Tuning a minibinder against a STAS/SEC14 domain protein

A lone tryptophan sits among the leucines, isoleucines and phenylalanines of a largely helical site on the target, a STAS/SEC14 domain-containing protein from Bacteroidota. The binder has 87 residues in four helices. Every structure and binding outcome here is computed, and none is measured.

Target sequence: MMYQILDLPPNMIGFKAEWKVTKKDFEEVVIPCVEKHVEKMGQINYMLVLKTSVKNFTFFAWIKDALMGLKHLTKWNRAAIVSDSKLVKFFTMIFSILIPGEFRAFSHSDLKLAITWVSKGILI

Starting binder: MTREEQKKELREALKEAFEAMKEYSEKNGIDIEELKKEMAEKMTPEGQLKLHNTLMSRIEEEGGDDSVYPLFVLILKGIAAVYKKLQ

Co-folded model of the target and the binder:
Amino acid sequence: MMYQILDLPPNMIGFKAEWKVTKKDFEEVVIPCVEKHVEKMGQINYMLVLKTSVKNFTFFAWIKDALMGLKHLTKWNRAAIVSDSKLVKFFTMIFSILIPGEFRAFSHSDLKLAITWVSKGILI
Amino acid sequence: MTREEQKKELREALKEAFEAMKEYSEKNGIDIEELKKEMAEKMTPEGQLKLHNTLMSRIEEEGGDDSVYPLFVLILKGIAAVYKKLQ
């Protein structure tokens, strides 16, 4: 399931992924929020907190996630992926090379650092 | 699909994504190596092979789950396709 994280700085959006993540989570929660954020702000300051394994994402959830990301390829400003997975952290680094914008991975213990970096662009 | 075929598809998808990014940057007058200067060595053919090998190692360390290889291939091929479309 995907939930929007409330109580974040107003210039960013964030989501938590728990348990099984489906195509419906993207269609009903993530995509509408991202579209409104882009319409309002002209760019994407984004955080995803992974409380579940990437293997718990259904194939169609991945398709929806990929289509959303690719639709806005030039709009990503800062995107934080919060996970303790070495695989997720490494793949996030590959994204940082291949995609315009800045992509960074953070451990769960660094959640506040991730929020500050996404909203303000500083690593303190 | 065998694990070896999945690994080969991943390597090809990674290479295709880098090539599409480079071609887009060249056509648009973007010096991608200066823009991503701290990662320039990772964009060479040797660097890309090291990224691929490390990615495979991380997949195997997290339980060797074959279901994630096709998902990473899908994402990388999608990146390549968008760059080609933006040209």
């Amino acid at each position: 399931m995907m939930y929007q994280i409330l109580d974040l700085p107003p210039n960013m959006i964030g989501f938590k992924a728990e348990w099984k993540v489906t195509k419906k989570d993207f269609e009903e929660v993530v995509i509408p929020c991202v579209e409104k954020h882009v319409e309002k702000m002209g760019q994407i300051n984004y955080m995803l907190v992974l409380k579940t394994s990437v293997k718990n994402f259904t194939f169609f959830a991945w398709i929806k996630d990929a289509l959303m990301g690719l639709k806005h390829l030039t709009k990503w400003n800062r995107a934080a992926i919060v996970s303790d997975s070495k695989l997720v952290k490494f793949f996030t680094m590959i994204f940082s090379i291949l995609i315009p914008g800045e992509f960074r991975a953070f451990s769960h213990s660094d959640l506040k650092l991730a929020i500050t970096w996404v909203s303000k662009g500083i690593l303190i | 699909m065998t694990r070896e075929e999945q690994k080969k598809e991943l390597r090809e998808a990674l290479k295709e994504a880098f090539e599409a990014m480079k071609e887009y940057s060249e056509k648009n007058g973007i010096d991608i190596e200066e823009l991503k200067k701290e990662m320039a060595e990772k964009m060479t053919p040797e660097g890309q092979l090291k990224l691929h090998n490390t990615l495979m190692s991380r997949i195997e360390e997290e339980g060797g789950d074959d279901s994630v290889y096709p998902l990473f291939v899908l994402i990388l091929k999608g990146i390549a396709a968008v760059y080609k479309k933006l040209q």

Each step mutates the binder and is compared with the best design so far.

Problem: Is Phe18Met + Lys36Asn + Arg58Glu predicted to bind worse than the starting design?

Solution: Yes, far worse. Met18 in helix 1 and Asn36 in helix 2 both lose target Ile97, and Asn36 also drops a hydrogen bond to the target's Ile99 backbone. Glu58 in helix 3 loses target Lys86 and Leu87. Any of these could contribute.

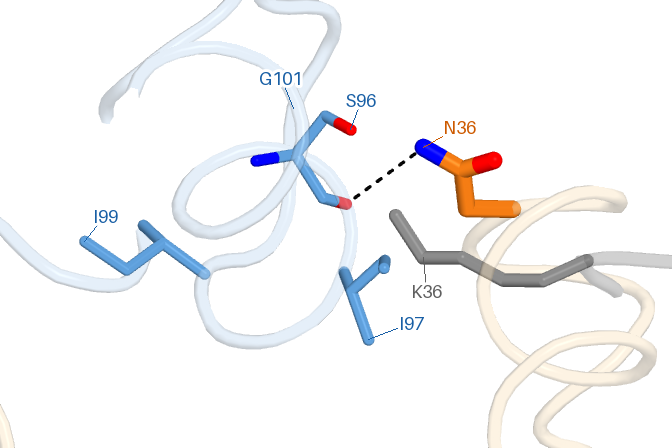
Lys36Asn, with the old side chain gray, the new one orange and target Ser96, Ile97 and Ile99 blue. In every panel, a dashed line is a polar contact in that particular model; the description keeps to bonds found in a majority of the models.

Problem: Is Leu35Arg predicted to be the better binder?

Solution: Yes, and it is carried forward. Leu35 in helix 2 has no steady target contact, while arginine grazes target Gly101. A long, polar side chain may suit this loop, though so faint a contact explains little.

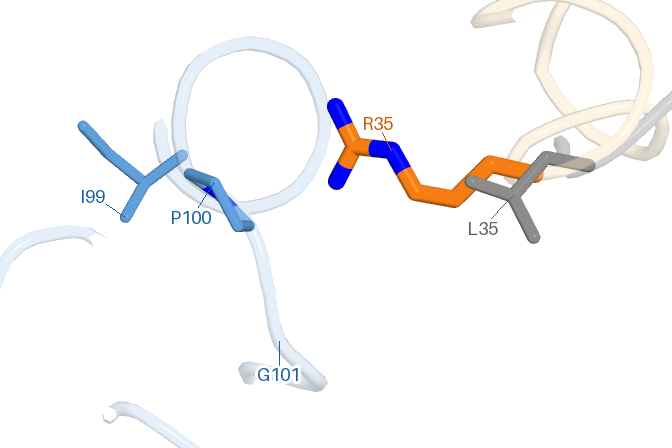
Leu35Arg near target Ile99, Pro100 and Gly101.

Problem: Is Leu74Phe + Tyr83Phe expected to bind more strongly or more weakly?

Solution: Neither; it is comparable. In helix 4, Phe74 rests against target Ile63, where leucine only brushed Lys64. Phe83 loses the hydrogen bond to the target's Leu98 backbone but lies against Leu73, Leu98 and Ile99.

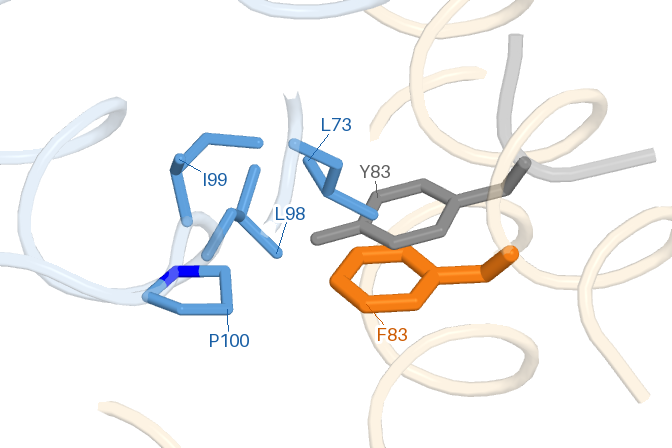
Tyr83Phe with target Leu73, Leu98, Ile99 and Pro100.

Problem: Is Leu55Met predicted to bind worse?

Solution: Yes, far worse. Leu55 in helix 3 nestles against target Phe90, Phe91 and Ile94. Methionine loses Phe91, and other binder contacts with target Leu87, Met93 and Ile97 disappear. Branched leucine probably fits here better than a flexible, unbranched chain.

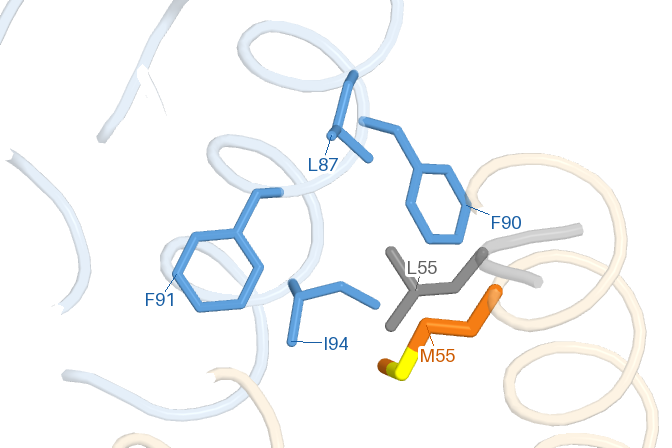
Leu55Met with target Phe90, Phe91 and Ile94.

Problem: Does Glu62Leu improve predicted binding?

Solution: No, it is far worse. Glu62 in helix 3 hydrogen-bonds to target Ser85 and the backbone of Lys86 and Leu87. Leucine cannot, and only skims Leu87. The start of this target helix appears to need a hydrogen-bond acceptor.

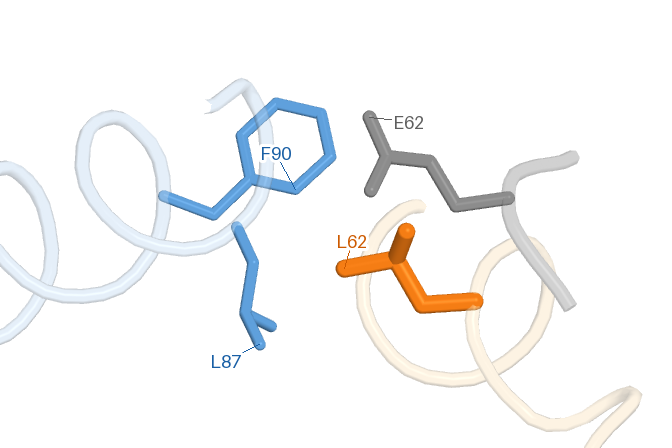
Glu62Leu near target Leu87 and Phe90, with the old binder laid onto the new pose.

Problem: Is Phe18Leu modelled as a stronger binder or a weaker one?

Solution: A much weaker one. Phe18 spans target Ile97 and Leu98, whereas leucine reaches only Leu98, as methionine did. The ring's reach seems important.

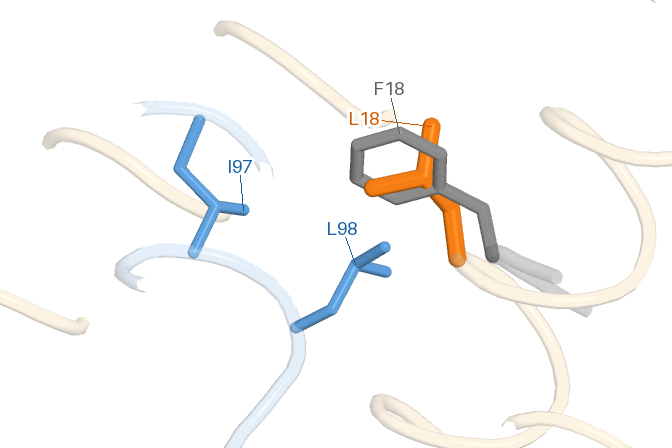
Phe18Leu with target Ile97 and Leu98.

Problem: Does Ala17Ser worsen predicted binding?

Solution: No, the designs are comparable. Both small side chains touch target Leu98 from helix 1, so the added hydroxyl appears tolerated.

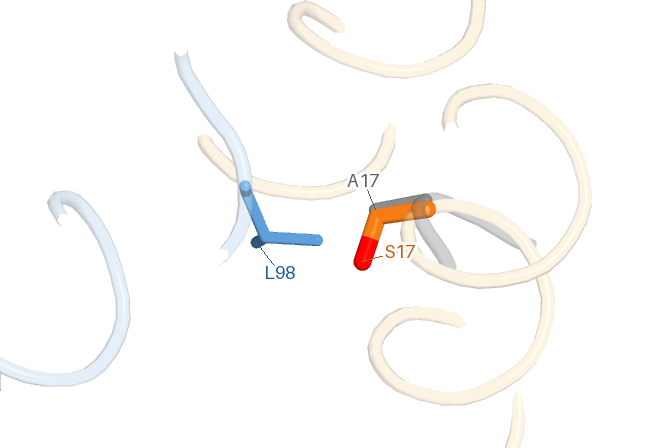
Ala17Ser beside target Leu98.

Problem: Is Tyr83Phe alone predicted to be the better binder?

Solution: No, it is about the same. The ring keeps target Leu73 and adds Ile99 while losing the bond to the Leu98 backbone. That bond appears dispensable.

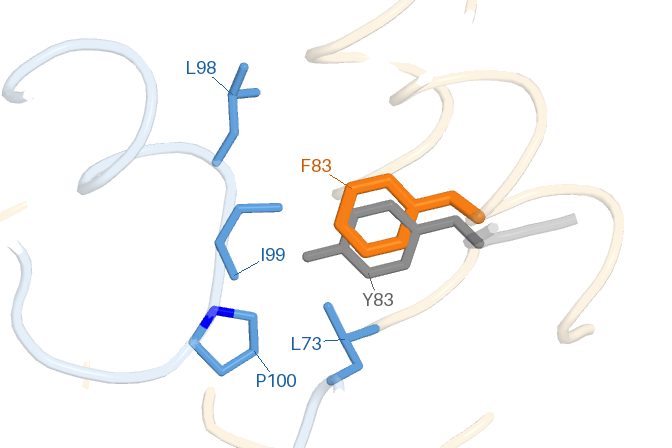
Tyr83Phe with target Leu73, Leu98 and Ile99.

Problem: Does Ile75Tyr strengthen or weaken predicted binding?

Solution: It weakens it greatly. Ile75 in helix 4 meets target Phe60 and Phe91. Tyrosine loses Phe60 but adds Ile63, Ile94, Phe95 and a hydrogen bond to the Phe91 backbone. Meanwhile, helices 2 and 3 lose contacts with target Met93 and Ile97, suggesting that the bulky ring props the partners apart.

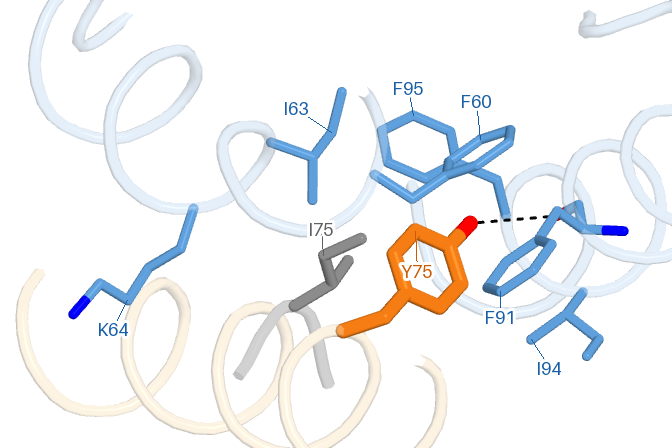
Ile75Tyr among target Phe60, Ile63, Phe91, Ile94 and Phe95.

Problem: Is Phe18Tyr + Gly63Met + Phe72Trp expected to bind worse?

Solution: Yes, worse. Tyr18 retains target Ile97 and Leu98. Met63, in a binder loop, reaches target Val54, Lys55 and Leu87, while Trp72 in helix 4 trades target Leu87 for Phe95. The binder shifts, perhaps to accommodate the bulk, but no single mutation can be blamed.

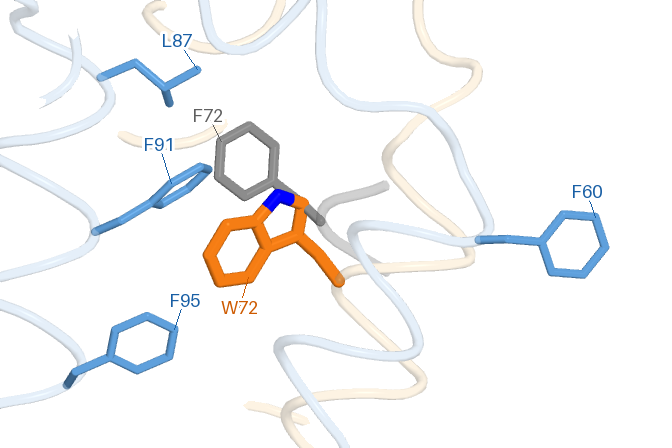
Phe72Trp with target Leu87, Phe91 and Phe95.

Problem: Is Arg35Trp predicted to be the better binder?

Solution: No, it is worse. Tryptophan leans on target Pro100 where arginine grazed Gly101, and binder Glu62 loses its bond to the target's Leu87 backbone. This loop may prefer a flexible, charged partner to a rigid ring.

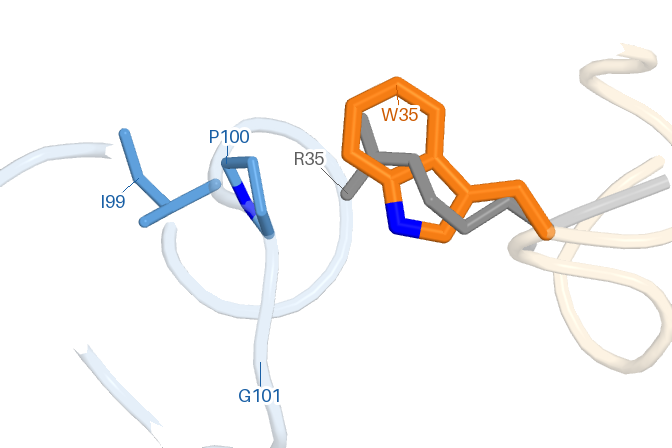
Arg35Trp near target Pro100 and Gly101.

Problem: Is Leu71Ile computed to bind more strongly or more weakly?

Solution: Neither; it is equivalent. This helix 4 position exchanges target Phe57, Phe60 and Ala61 for Trp62. Either branched hydrophobic residue seems to serve.

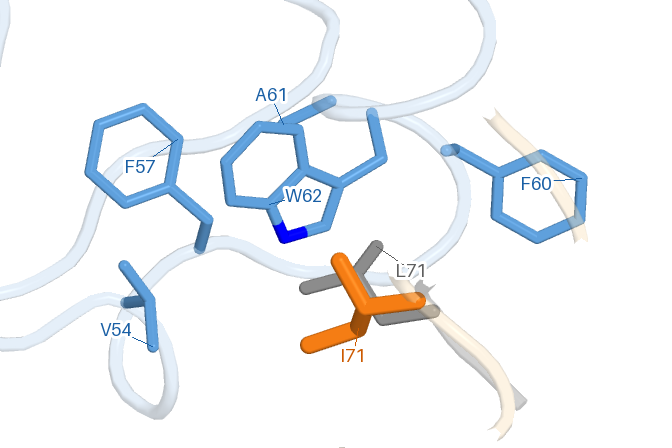
Leu71Ile with target Phe57, Phe60, Ala61 and Trp62.

Problem: Is Ser57Asp + Arg58Ala predicted to bind worse?

Solution: No, better, and both mutations stay. In helix 3, position 57 has no steady target contact before or after. Ala58 still touches target Lys86 and Leu87 but gives up Phe90 and a bond to the Lys86 backbone. Binder Arg35 now bonds to the target's Ser96 and Ile97 backbone. Less positive charge near target Lys86 might help, but the earlier Glu58 variant fared badly, and neither mutation is isolated.

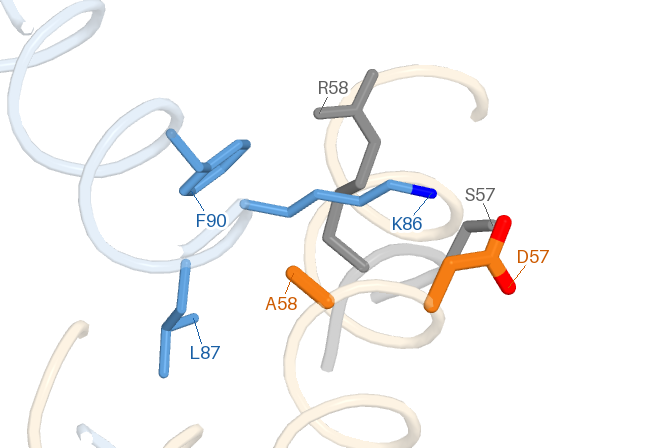
Arg58Ala + Ser57Asp near target Lys86, Leu87 and Phe90.

Problem: On this new background, does Leu55Met improve predicted binding?

Solution: No, it is worse. Leucine and methionine now both touch only target Phe90, and binder Glu62 even gains contacts with target Ser85 and Lys86. The contacts do not explain the loss.

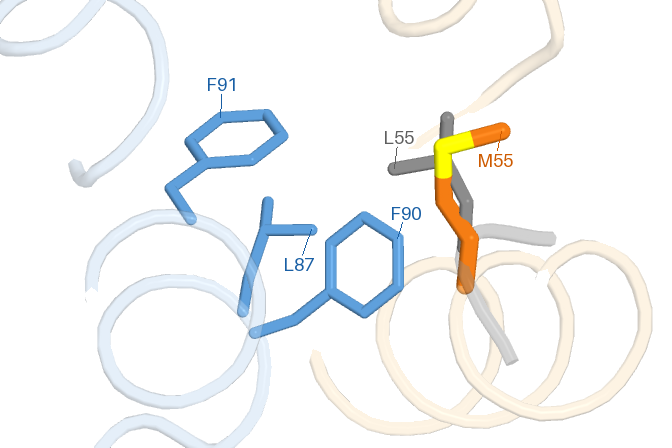
Leu55Met with target Leu87, Phe90 and Phe91.

Problem: Is Glu60Lys modelled as a stronger binder or a weaker one?

Solution: A stronger one, and it is kept. Neither side chain at this helix 3 position steadily contacts the target, but nearby Glu62 gains hydrogen bonds to target Ser53 and the Val54 backbone. The effect is presumably indirect, perhaps through charge balance on the binder's helix.

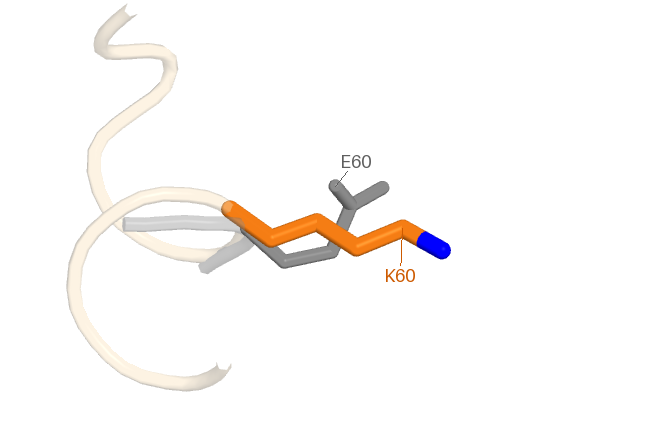
Glu60Lys, with no target residue close enough to be drawn.

Problem: Is Glu38Asp + Leu55Ala + Phe72Arg expected to bind worse?

Solution: Yes, far worse. Asp38 in helix 2 keeps target Ile97, and Ala55 keeps Phe90. Phe72 lay among target Phe90, Phe91, Ile94 and Phe95, but arginine retains only Phe91. A charge in this oily cluster is a likely cost, though shrinking position 55 may also hurt.

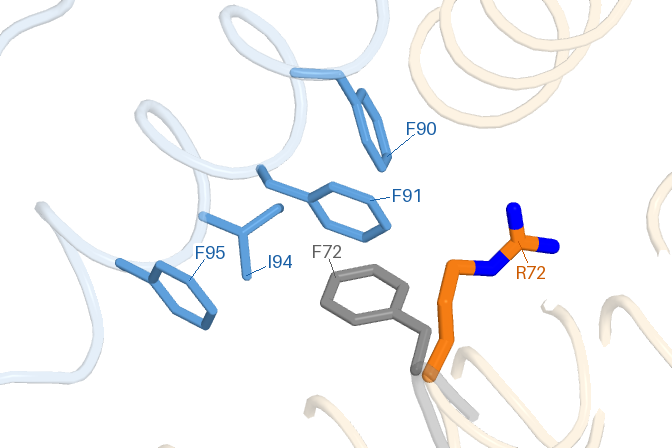
Phe72Arg among target Phe90, Phe91, Ile94 and Phe95.

Problem: Is Lys22Glu + Gly64Leu + Pro70Val predicted to be the better binder?

Solution: Yes, and all three are carried forward. Leu64, in the loop before helix 4, makes a new contact with target Lys55. Position 22 in helix 1 and position 70 in helix 4 still have no steady target contact. The new contact may help, as may removing a proline from a helix, but the credit cannot be divided.

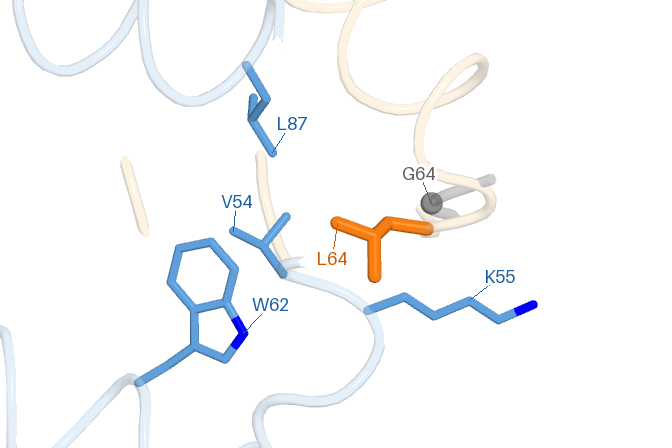
Gly64Leu near target Val54, Lys55 and Trp62.

Problem: Does Arg35Tyr + Leu55Lys strengthen or weaken predicted binding?

Solution: It weakens it greatly. Arg35 by now hydrogen-bonds to the target backbone at Ile97, Ile99, Pro100 and Gly101, and tyrosine keeps only the Gly101 bond. Lys55 still meets target Phe90 but brings a charge to that ring, and the binder shifts. Both mutations are plausible costs.

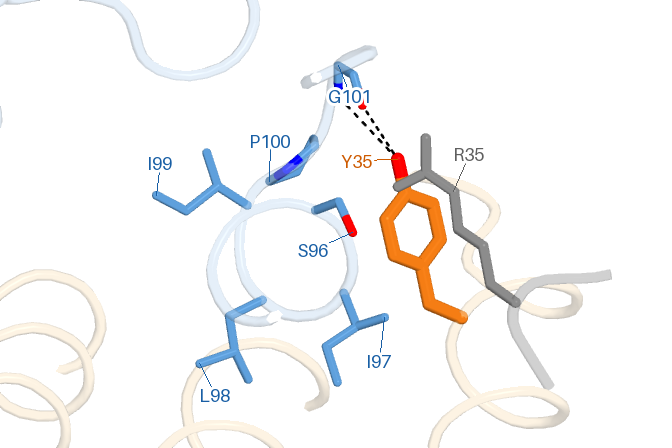
Arg35Tyr with target Ile97, Ile99, Pro100 and Gly101.

Problem: Is Arg35Tyr + Leu71Glu + Leu76Phe predicted to bind worse?

Solution: Yes, worse. Tyr35 again keeps only its bond to target Gly101, and Glu71 trades target Trp62 for Phe57. In helix 4, Phe76 presses on target Ile94 and Leu98, which leucine only brushed, while binder Phe72 loses target Ile94 and Phe95. Lost bonds, added charge or crowding could each matter.

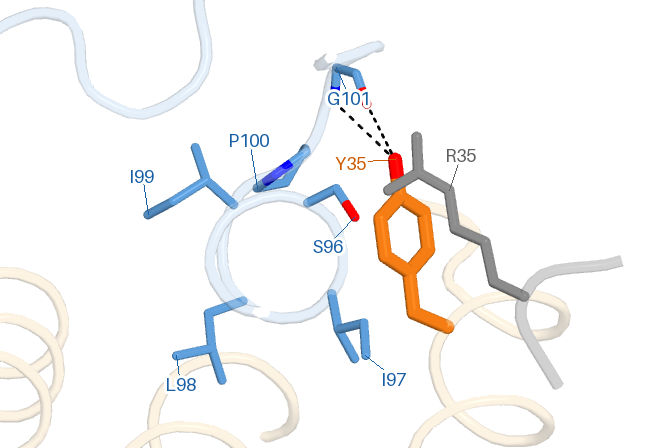
Arg35Tyr beside the target stretch from Ser96 to Gly101.

The best design overall carries Lys22Glu + Leu35Arg + Ser57Asp + Arg58Ala + Glu60Lys + Gly64Leu + Pro70Val. It is predicted to bind far better than the start, with a confidently modelled interface.

Final binder: MTREEQKKELREALKEAFEAMEEYSEKNGIDIEERKKEMAEKMTPEGQLKLHNTLMDAIKEEGLDDSVYVLFVLILKGIAAVYKKLQ

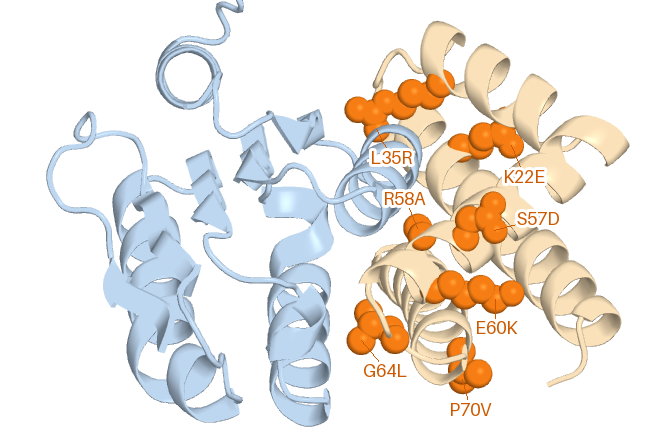
The final complex, with the target pale blue, the binder pale orange and side chains that differ from the start as orange spheres.

The predictions favor a closely fitted hydrophobic center: binder Phe18 across target Ile97 and Leu98, Leu55 against target Phe90, and Phe72 and Ile75 at the aromatic cluster around target Phe95. At the edges they favor polar anchors, with Arg35 donating hydrogen bonds to the target backbone between Ile97 and Gly101, and Glu62 accepting them from target Ser53 and Ser85. Binder positions 17, 71 and 83 tolerate conservative swaps, and positions away from the contact surface, such as 60, can still matter.

The predictions disfavor shrinking Phe18, replacing Leu55, enlarging Ile75, making Glu62 hydrophobic or putting a ring in place of Arg35. Charges at binder positions 55 and 72 also look unfavorable, though they appear only alongside other mutations. Extra contacts at one position are a poor guide when the rest of the interface loosens.